# Minibinder variants against a Necator americanus SCP domain-containing protein

The target is an SCP domain-containing protein from Necator americanus.

Target sequence: MLVLLILCHLSTTSLSEEYYDVHYCDIMGYLDSKIKKPLQKAIKARVNATLLSYDCFLEDAAGADFINSKQHLSWDSIRPPVLRDAEEQRYEEVAGGVPLFYADDTVILEFVERAAKEWEEYLKTLKLTHYYGCNYDNRMKDGTYKDILVCLFSK

Starting binder: MSEEVKELLREVLPELYADEEGGEQKMERVFRRVEEENLSNIEILESMERYLNLVIEFMKANGIDNEKIEKLEEFLAEISVLQEEESQ

Modelled complex:
Amino acid sequence: MLVLLILCHLSTTSLSEEYYDVHYCDIMGYLDSKIKKPLQKAIKARVNATLLSYDCFLEDAAGADFINSKQHLSWDSIRPPVLRDAEEQRYEEVAGGVPLFYADDTVILEFVERAAKEWEEYLKTLKLTHYYGCNYDNRMKDGTYKDILVCLFSK
Amino acid sequence: MSEEVKELLREVLPELYADEEGGEQKMERVFRRVEEENLSNIEILESMERYLNLVIEFMKANGIDNEKIEKLEEFLAEISVLQEEESQ
């Protein structure tokens, strides 16, 4: 009797987390799962605290910056008030003009591992109650295509 | 997805992506995602509303193009009408 009650409780908790992730990350400005899944693993492997929660609002916010290709938008001092305290980690590298979600899984994994490795010292500073969200774009910058990965972190 | 919501997506996505390299691919991926995930009208409308508000807030914070902001705000008004209809 007691063991069955414990198992039912655990199952209920798991379902609640699943609903939130699916609802908030679905279509506009979303990060393709081929990049998102290995990225989350690479980041989680490098944090000292155990619970860094993924946040679909921060994912969308990172994506919204890519909408304005005129490149005068920035996360420094010109953010919407709701994002004022968010911290940015950005990784860019020279690329072809084809987005990474068309590449083999190994190429994608190596890209996100390079980004996470560059951010490793920052990631080690994160505390248990941080939230984060990320987005990716392939775009022309300074005459060369770049693969650009941005993650936003908030308390 | 109803024809009304689908038509709204066809109007909104070009305003976000048409001037971007790879923009047609991004628009195609949105429609494919909606179909593959079998998203409801409400889920699609809420996603559009949230994202447009973020884009508008970035534009306002950076002092960008009031004409573009006004057009995106017209889409938000249309989204609000469709959300009301889905609640009935």

All structures and outcomes here are computed, not measured, with each effect taken from a comparison of predicted interfaces.

## The central patch and its border

Leu16Arg/Tyr51Glu scores far below the starting design, which serves as the reference, and cannot be placed reliably on the target. In the reference, Leu16 of binder helix 1 touches target Ile67, while Tyr51 of helix 3 lies against target Met28, Gly29, Asp60, Gly63, Ala64 and Ile67. Charges probably suit this largely nonpolar patch badly, though the two changes cannot be judged separately.

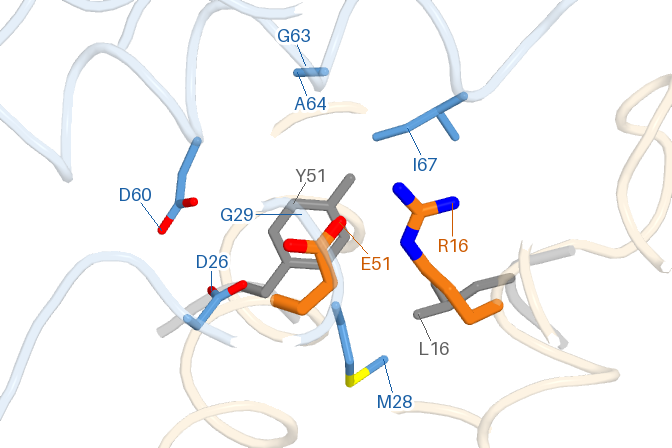
Leu16Arg/Tyr51Glu near target Met28, Asp60 and Ile67, with old side chains gray, new ones orange and target residues blue. Throughout, dashed lines are the polar contacts of just the one model drawn; some don't hold up in repeat predictions, and the text doesn't count them.

Ile44Phe makes the modelled interaction much weaker. Ile44, in binder helix 3, rests on Ile27 in a target loop. The variant has no dependable pose, so perhaps the larger ring does not fit there.

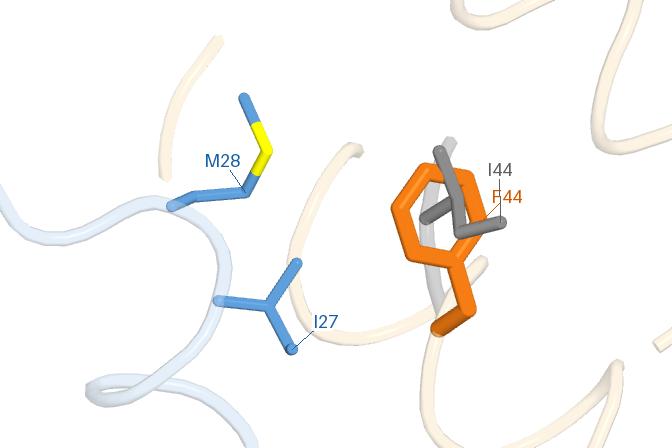
Ile44Phe beside target Ile27 and Met28.

Predicted binding is reduced by Arg50Phe. This helix 3 arginine only grazes target Tyr24, yet the phenylalanine variant has no trustworthy placement. So light a contact does not explain the loss.

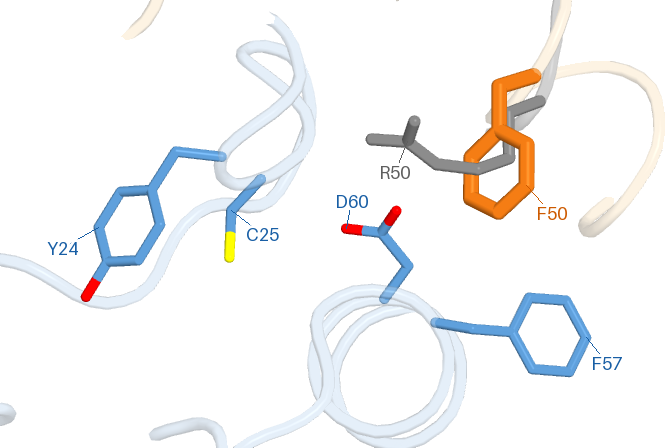
Arg50Phe with target Tyr24, Cys25, Phe57 and Asp60.

Glu20Gln/Tyr51Phe is a far better predicted binder and becomes the reference. Glu20, in a binder loop, forms a salt bridge with target Arg139 but also sits near the like charge of target Asp137; neutral Gln20 merely brushes target Ile67 and Asp137. Phe51 keeps the tyrosine's packing while giving up its hydrogen bonds to the target backbone at Gly63 and Ala64. Nearby, binder Leu54 and Phe58 gain contact with target Ala61. Relief of repulsion or a better-seated ring could each account for the gain.

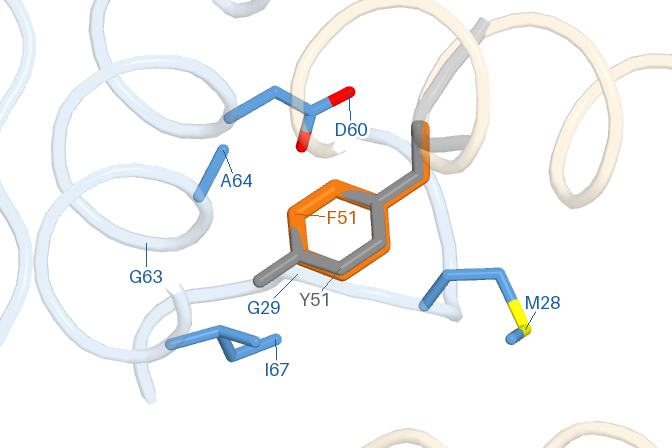
Tyr51Phe among target Met28, Gly29, Asp60, Gly63, Ala64 and Ile67.

Phe51Asn scores far below the new reference. The ring bridges the target's Met28 loop and its Ala64 helix, and with asparagine the binder's position becomes uncertain. A small polar side chain presumably cannot cover that surface.

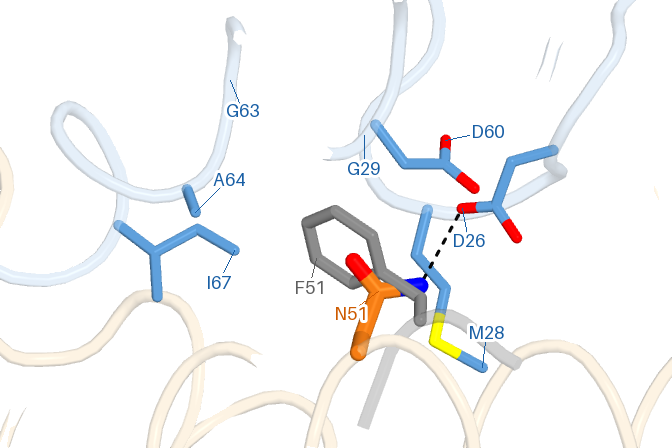
Phe51Asn with target Met28, Gly63, Ala64 and Ile67.

## Along helix 3

With Met59Thr/Ala61Tyr, predicted binding is greatly reduced. Binder position 59 exchanges packing on target Gln71 for a hydrogen bond to target Asn68. Ala61 touches target Ile78, and the tyrosine extends across Arg79, Pro80 and Pro81 in the same loop, while binder Ile64 loses target His72. The added contacts bring no net benefit, and which change is responsible is unclear.

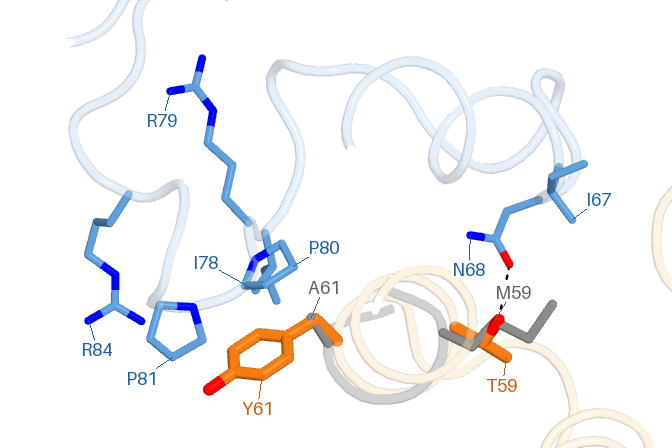
Met59Thr/Ala61Tyr near target Asn68, Ile78, Arg79, Pro80 and Pro81.

The modelled interaction gets much weaker with Arg50Ser. In the current reference, Arg50 forms a salt bridge with target Asp26, whereas serine holds no lasting contact. The binder shifts, parting its Leu9 from target Met28 and its Phe58 from target Asn68. The long, charged side chain appears to help set the binder's position.

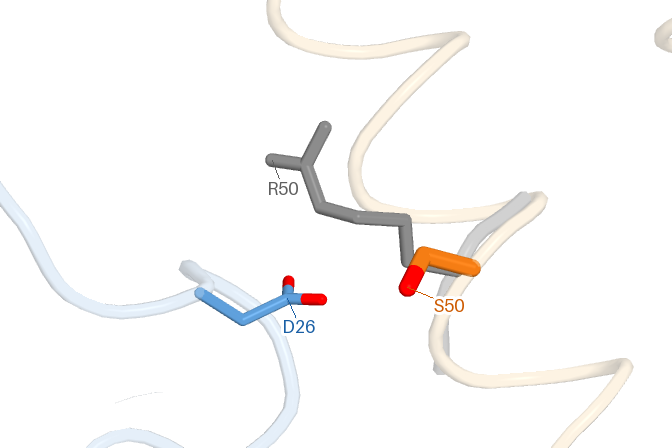
Arg50Ser opposite target Asp26.

Ala61Val is a poorer predicted binder. Valine keeps target Ile78 and adds Pro80, but farther away binder Leu9 loses target Met28, and binder Arg33 loses target Ile27 and a hydrogen bond to the Cys25 backbone. Extra bulk here may nudge the binder out of place, which would also fit the tyrosine variant.

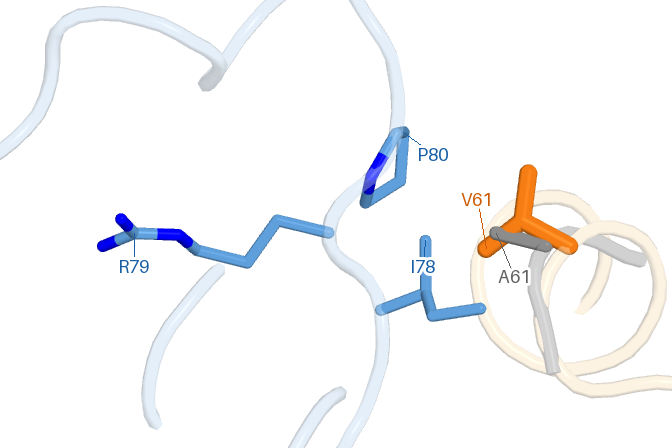
Ala61Val against target Ile78, Arg79 and Pro80.

## Helix 1 and the loop after it

Glu21Thr/Gln25Ile scores well below the reference, with no reliable pose. Glu21, in the binder loop, packs against and hydrogen-bonds to target Tyr145, and Gln25, in helix 2, touches target Tyr102. Shorter, branched side chains may fail to reach these tyrosines, but neither change is tested alone.

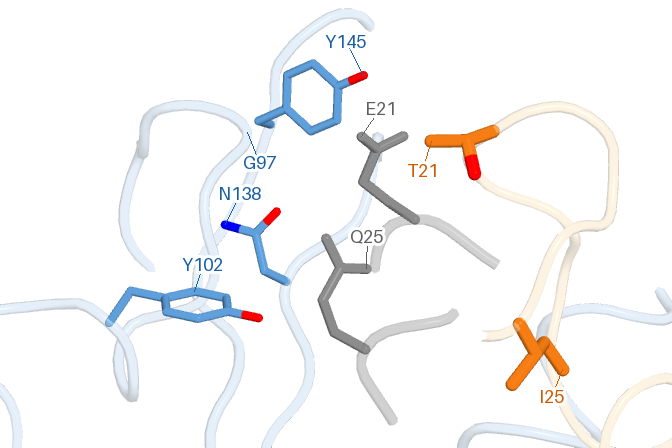
Glu21Thr/Gln25Ile, laid onto the earlier design's pose, with target Tyr102 and Tyr145.

Leu16His sharply reduces predicted binding. The leucine's contact with target Ile67 is hydrophobic, and the histidine variant cannot be positioned with confidence. Together with the earlier arginine variant, this suggests that polar side chains suit the site poorly.

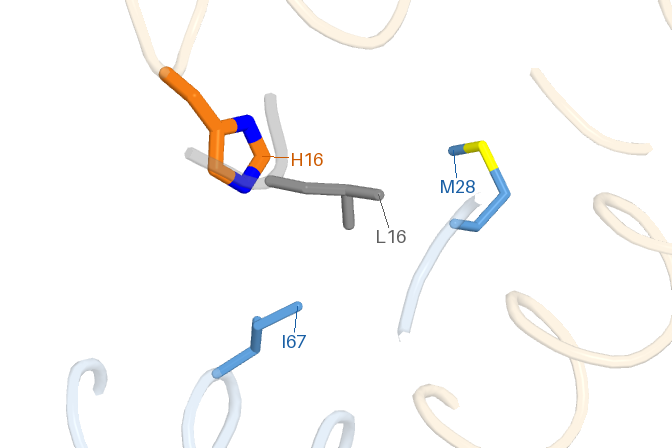
Leu16His, laid onto the earlier design's pose, near target Met28 and Ile67.

## Around the target's Ile27 loop and adjoining helix

Ser47Leu is a much poorer predicted binder. Ser47, in binder helix 3, sits against target Asp26 and hydrogen-bonds to the backbone of target Ile27. Leucine cannot make that bond and is probably too large so close to the loop; its pose is uncertain.

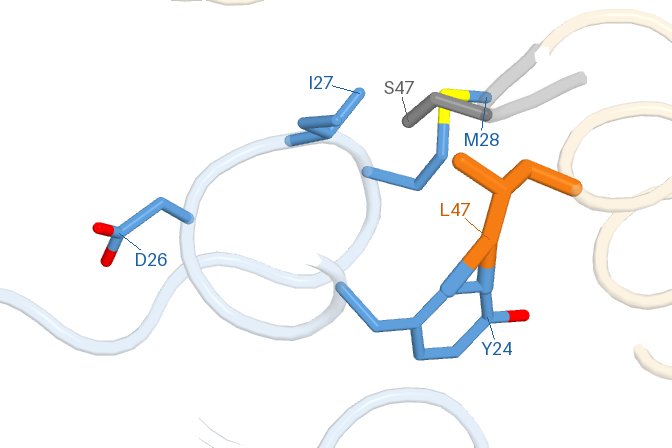
Ser47Leu beside target Asp26, Ile27 and Met28.

For Arg33Val/Phe58Val, the modelled interaction is far weaker. Arg33, in binder helix 2, hydrogen-bonds to the target backbone at Cys25 and Asp26 and lies on Ile27 and Tyr30; valine touches only target Tyr24 and Tyr30. Phe58, in helix 3, contacts target Ala61, Ala64, Asp65, Asn68, Arg79, Pro80 and Leu83, of which valine retains just Asn68 and Pro80. Either loss could be costly.

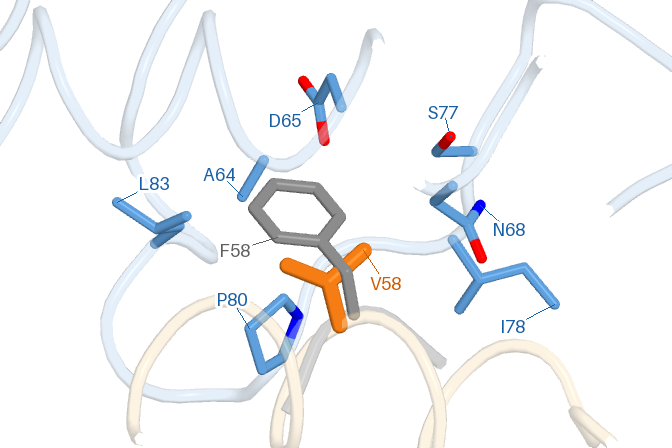
Phe58Val with target Ala64, Asp65, Asn68, Pro80 and Leu83.

Ser47Arg/Phe51Leu also scores far below the reference. Arg47 finds hydrogen bonds to the target backbone at Tyr24 and Cys25, but binder Arg33 loses its own backbone bonds and binder Arg50 loses its salt bridge. Leu51 keeps target Met28, Ala64 and Ile67 while dropping Gly29, Asp60 and Gly63. Crowding at the loop and thinner coverage of the central patch may both contribute.

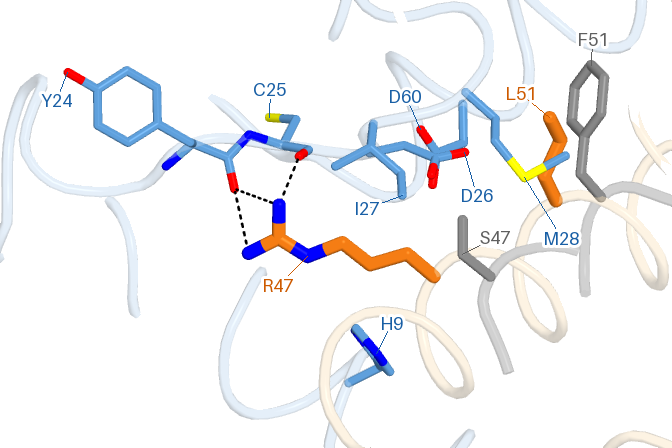
Ser47Arg/Phe51Leu with target Tyr24, Cys25, Asp26, Ile27, Met28 and Asp60.

Predicted binding falls steeply with Arg33Leu/Glu37Arg, and no dependable pose emerges. Both changes lie in binder helix 2. Leucine cannot supply Arg33's hydrogen bonds to the target backbone, while Glu37 has only a glancing contact with target Tyr24. The first seems the likelier cause, though the pair does not establish it.

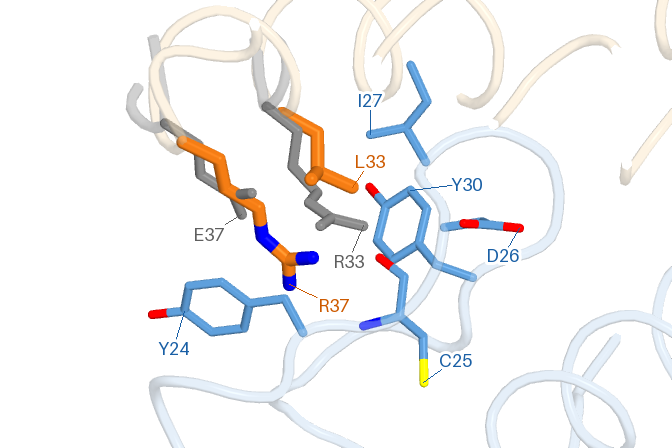
Arg33Leu/Glu37Arg, laid onto the earlier design's pose, near target Tyr24, Cys25, Asp26, Ile27 and Tyr30.

Phe51Ile weakens the modelled interaction. Isoleucine retains target Met28 and Asp60 but loses Gly29, Gly63, Ala64 and Ile67. Binder Arg50 gains a salt bridge to target Asp60, while binder Arg33 loses its bond to the target's Cys25 backbone. Hydrophobicity alone seems insufficient here without the breadth of a ring.

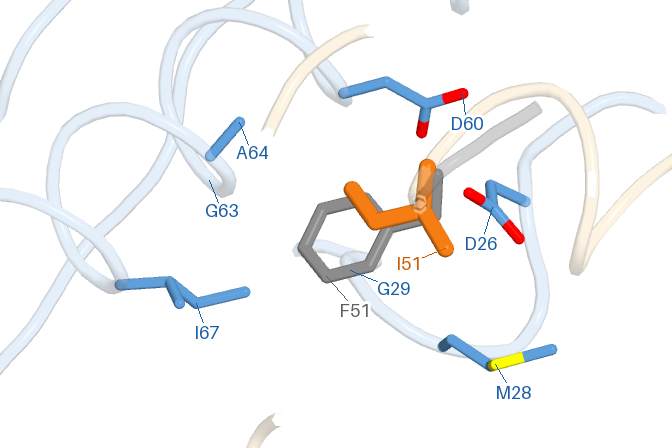
Phe51Ile among target Met28, Gly29, Asp60, Gly63, Ala64 and Ile67.

Arg33Phe/Val55Thr scores below the reference. Phe33 packs against target Tyr24 and Ile27, but the arginine's backbone bonds and its contact with target Tyr30 are gone. In helix 3, Val55 touches target Ala64 and Ile67, and the more polar threonine keeps only Ile67. Either change could explain the decline.

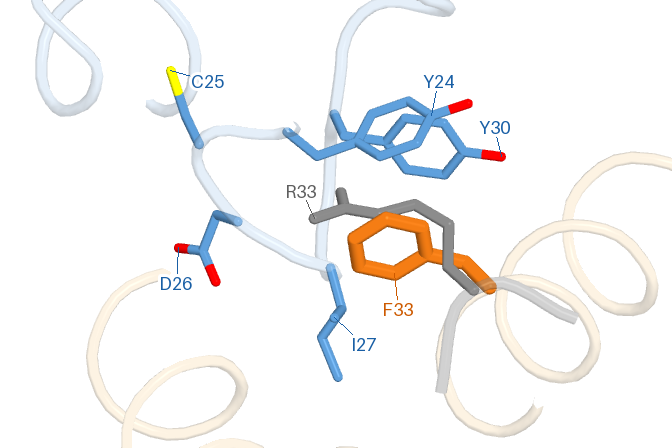
Arg33Phe beside target Tyr24, Cys25, Asp26, Ile27 and Tyr30.

## The target strands near Tyr145

Glu21Asp improves predicted binding and is kept. The glutamate's hydrogen bond to target Tyr145 gives way to an aspartate bond with the backbone of target Met140, along with packing on target Arg139 and Tyr145. Binder Gln20 also gains a hydrogen bond to Arg139, although binder Gln25 loses target Tyr102. The shorter acid probably lets the binder loop settle closer to these strands.

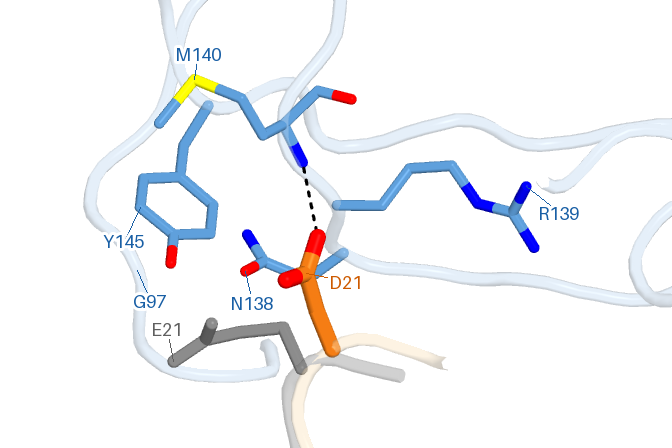
Glu21Asp with target Arg139, Met140 and Tyr145.

## The whole interface

The best design carries Glu20Gln/Glu21Asp/Tyr51Phe. It scores far above the starting design, and its interface is predicted with confidence.

Final binder: MSEEVKELLREVLPELYADQDGGEQKMERVFRRVEEENLSNIEILESMERFLNLVIEFMKANGIDNEKIEKLEEFLAEISVLQEEESQ

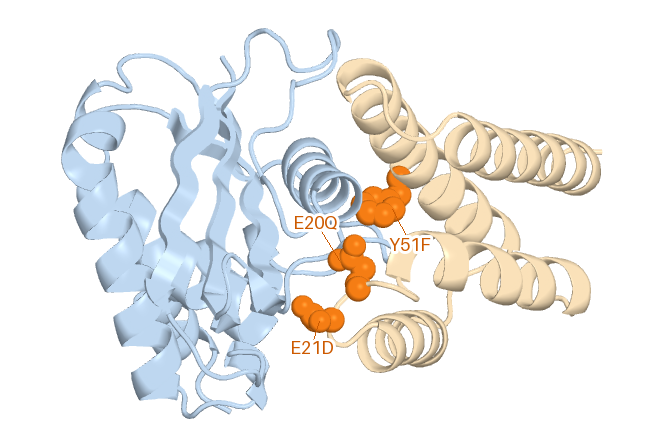
The final complex, with the target pale blue, the binder pale orange and the side chains that differ from the start as orange spheres.

The predictions favor a nonpolar core, with binder Phe51 spanning target Met28 to Ile67 and binder Leu16 and Ile44 on target Ile67 and Ile27, respectively. Phe58 and Val55 extend that core, though they are only changed in pairs. At the target's Cys25 to Ile27 loop, the favored binder residues are a small hydrogen-bonding Ser47, Arg50 opposite Asp26 and, on paired evidence alone, Arg33. Near the target strands, the best design uses a neutral Gln20 and a short, acidic Asp21.

The predictions argue against polar side chains at binder position 16, nonaromatic ones at 51, added bulk at 44, 47 or 61, and removal of the arginine at 50. New local contacts often fail to compensate when established ones are lost elsewhere.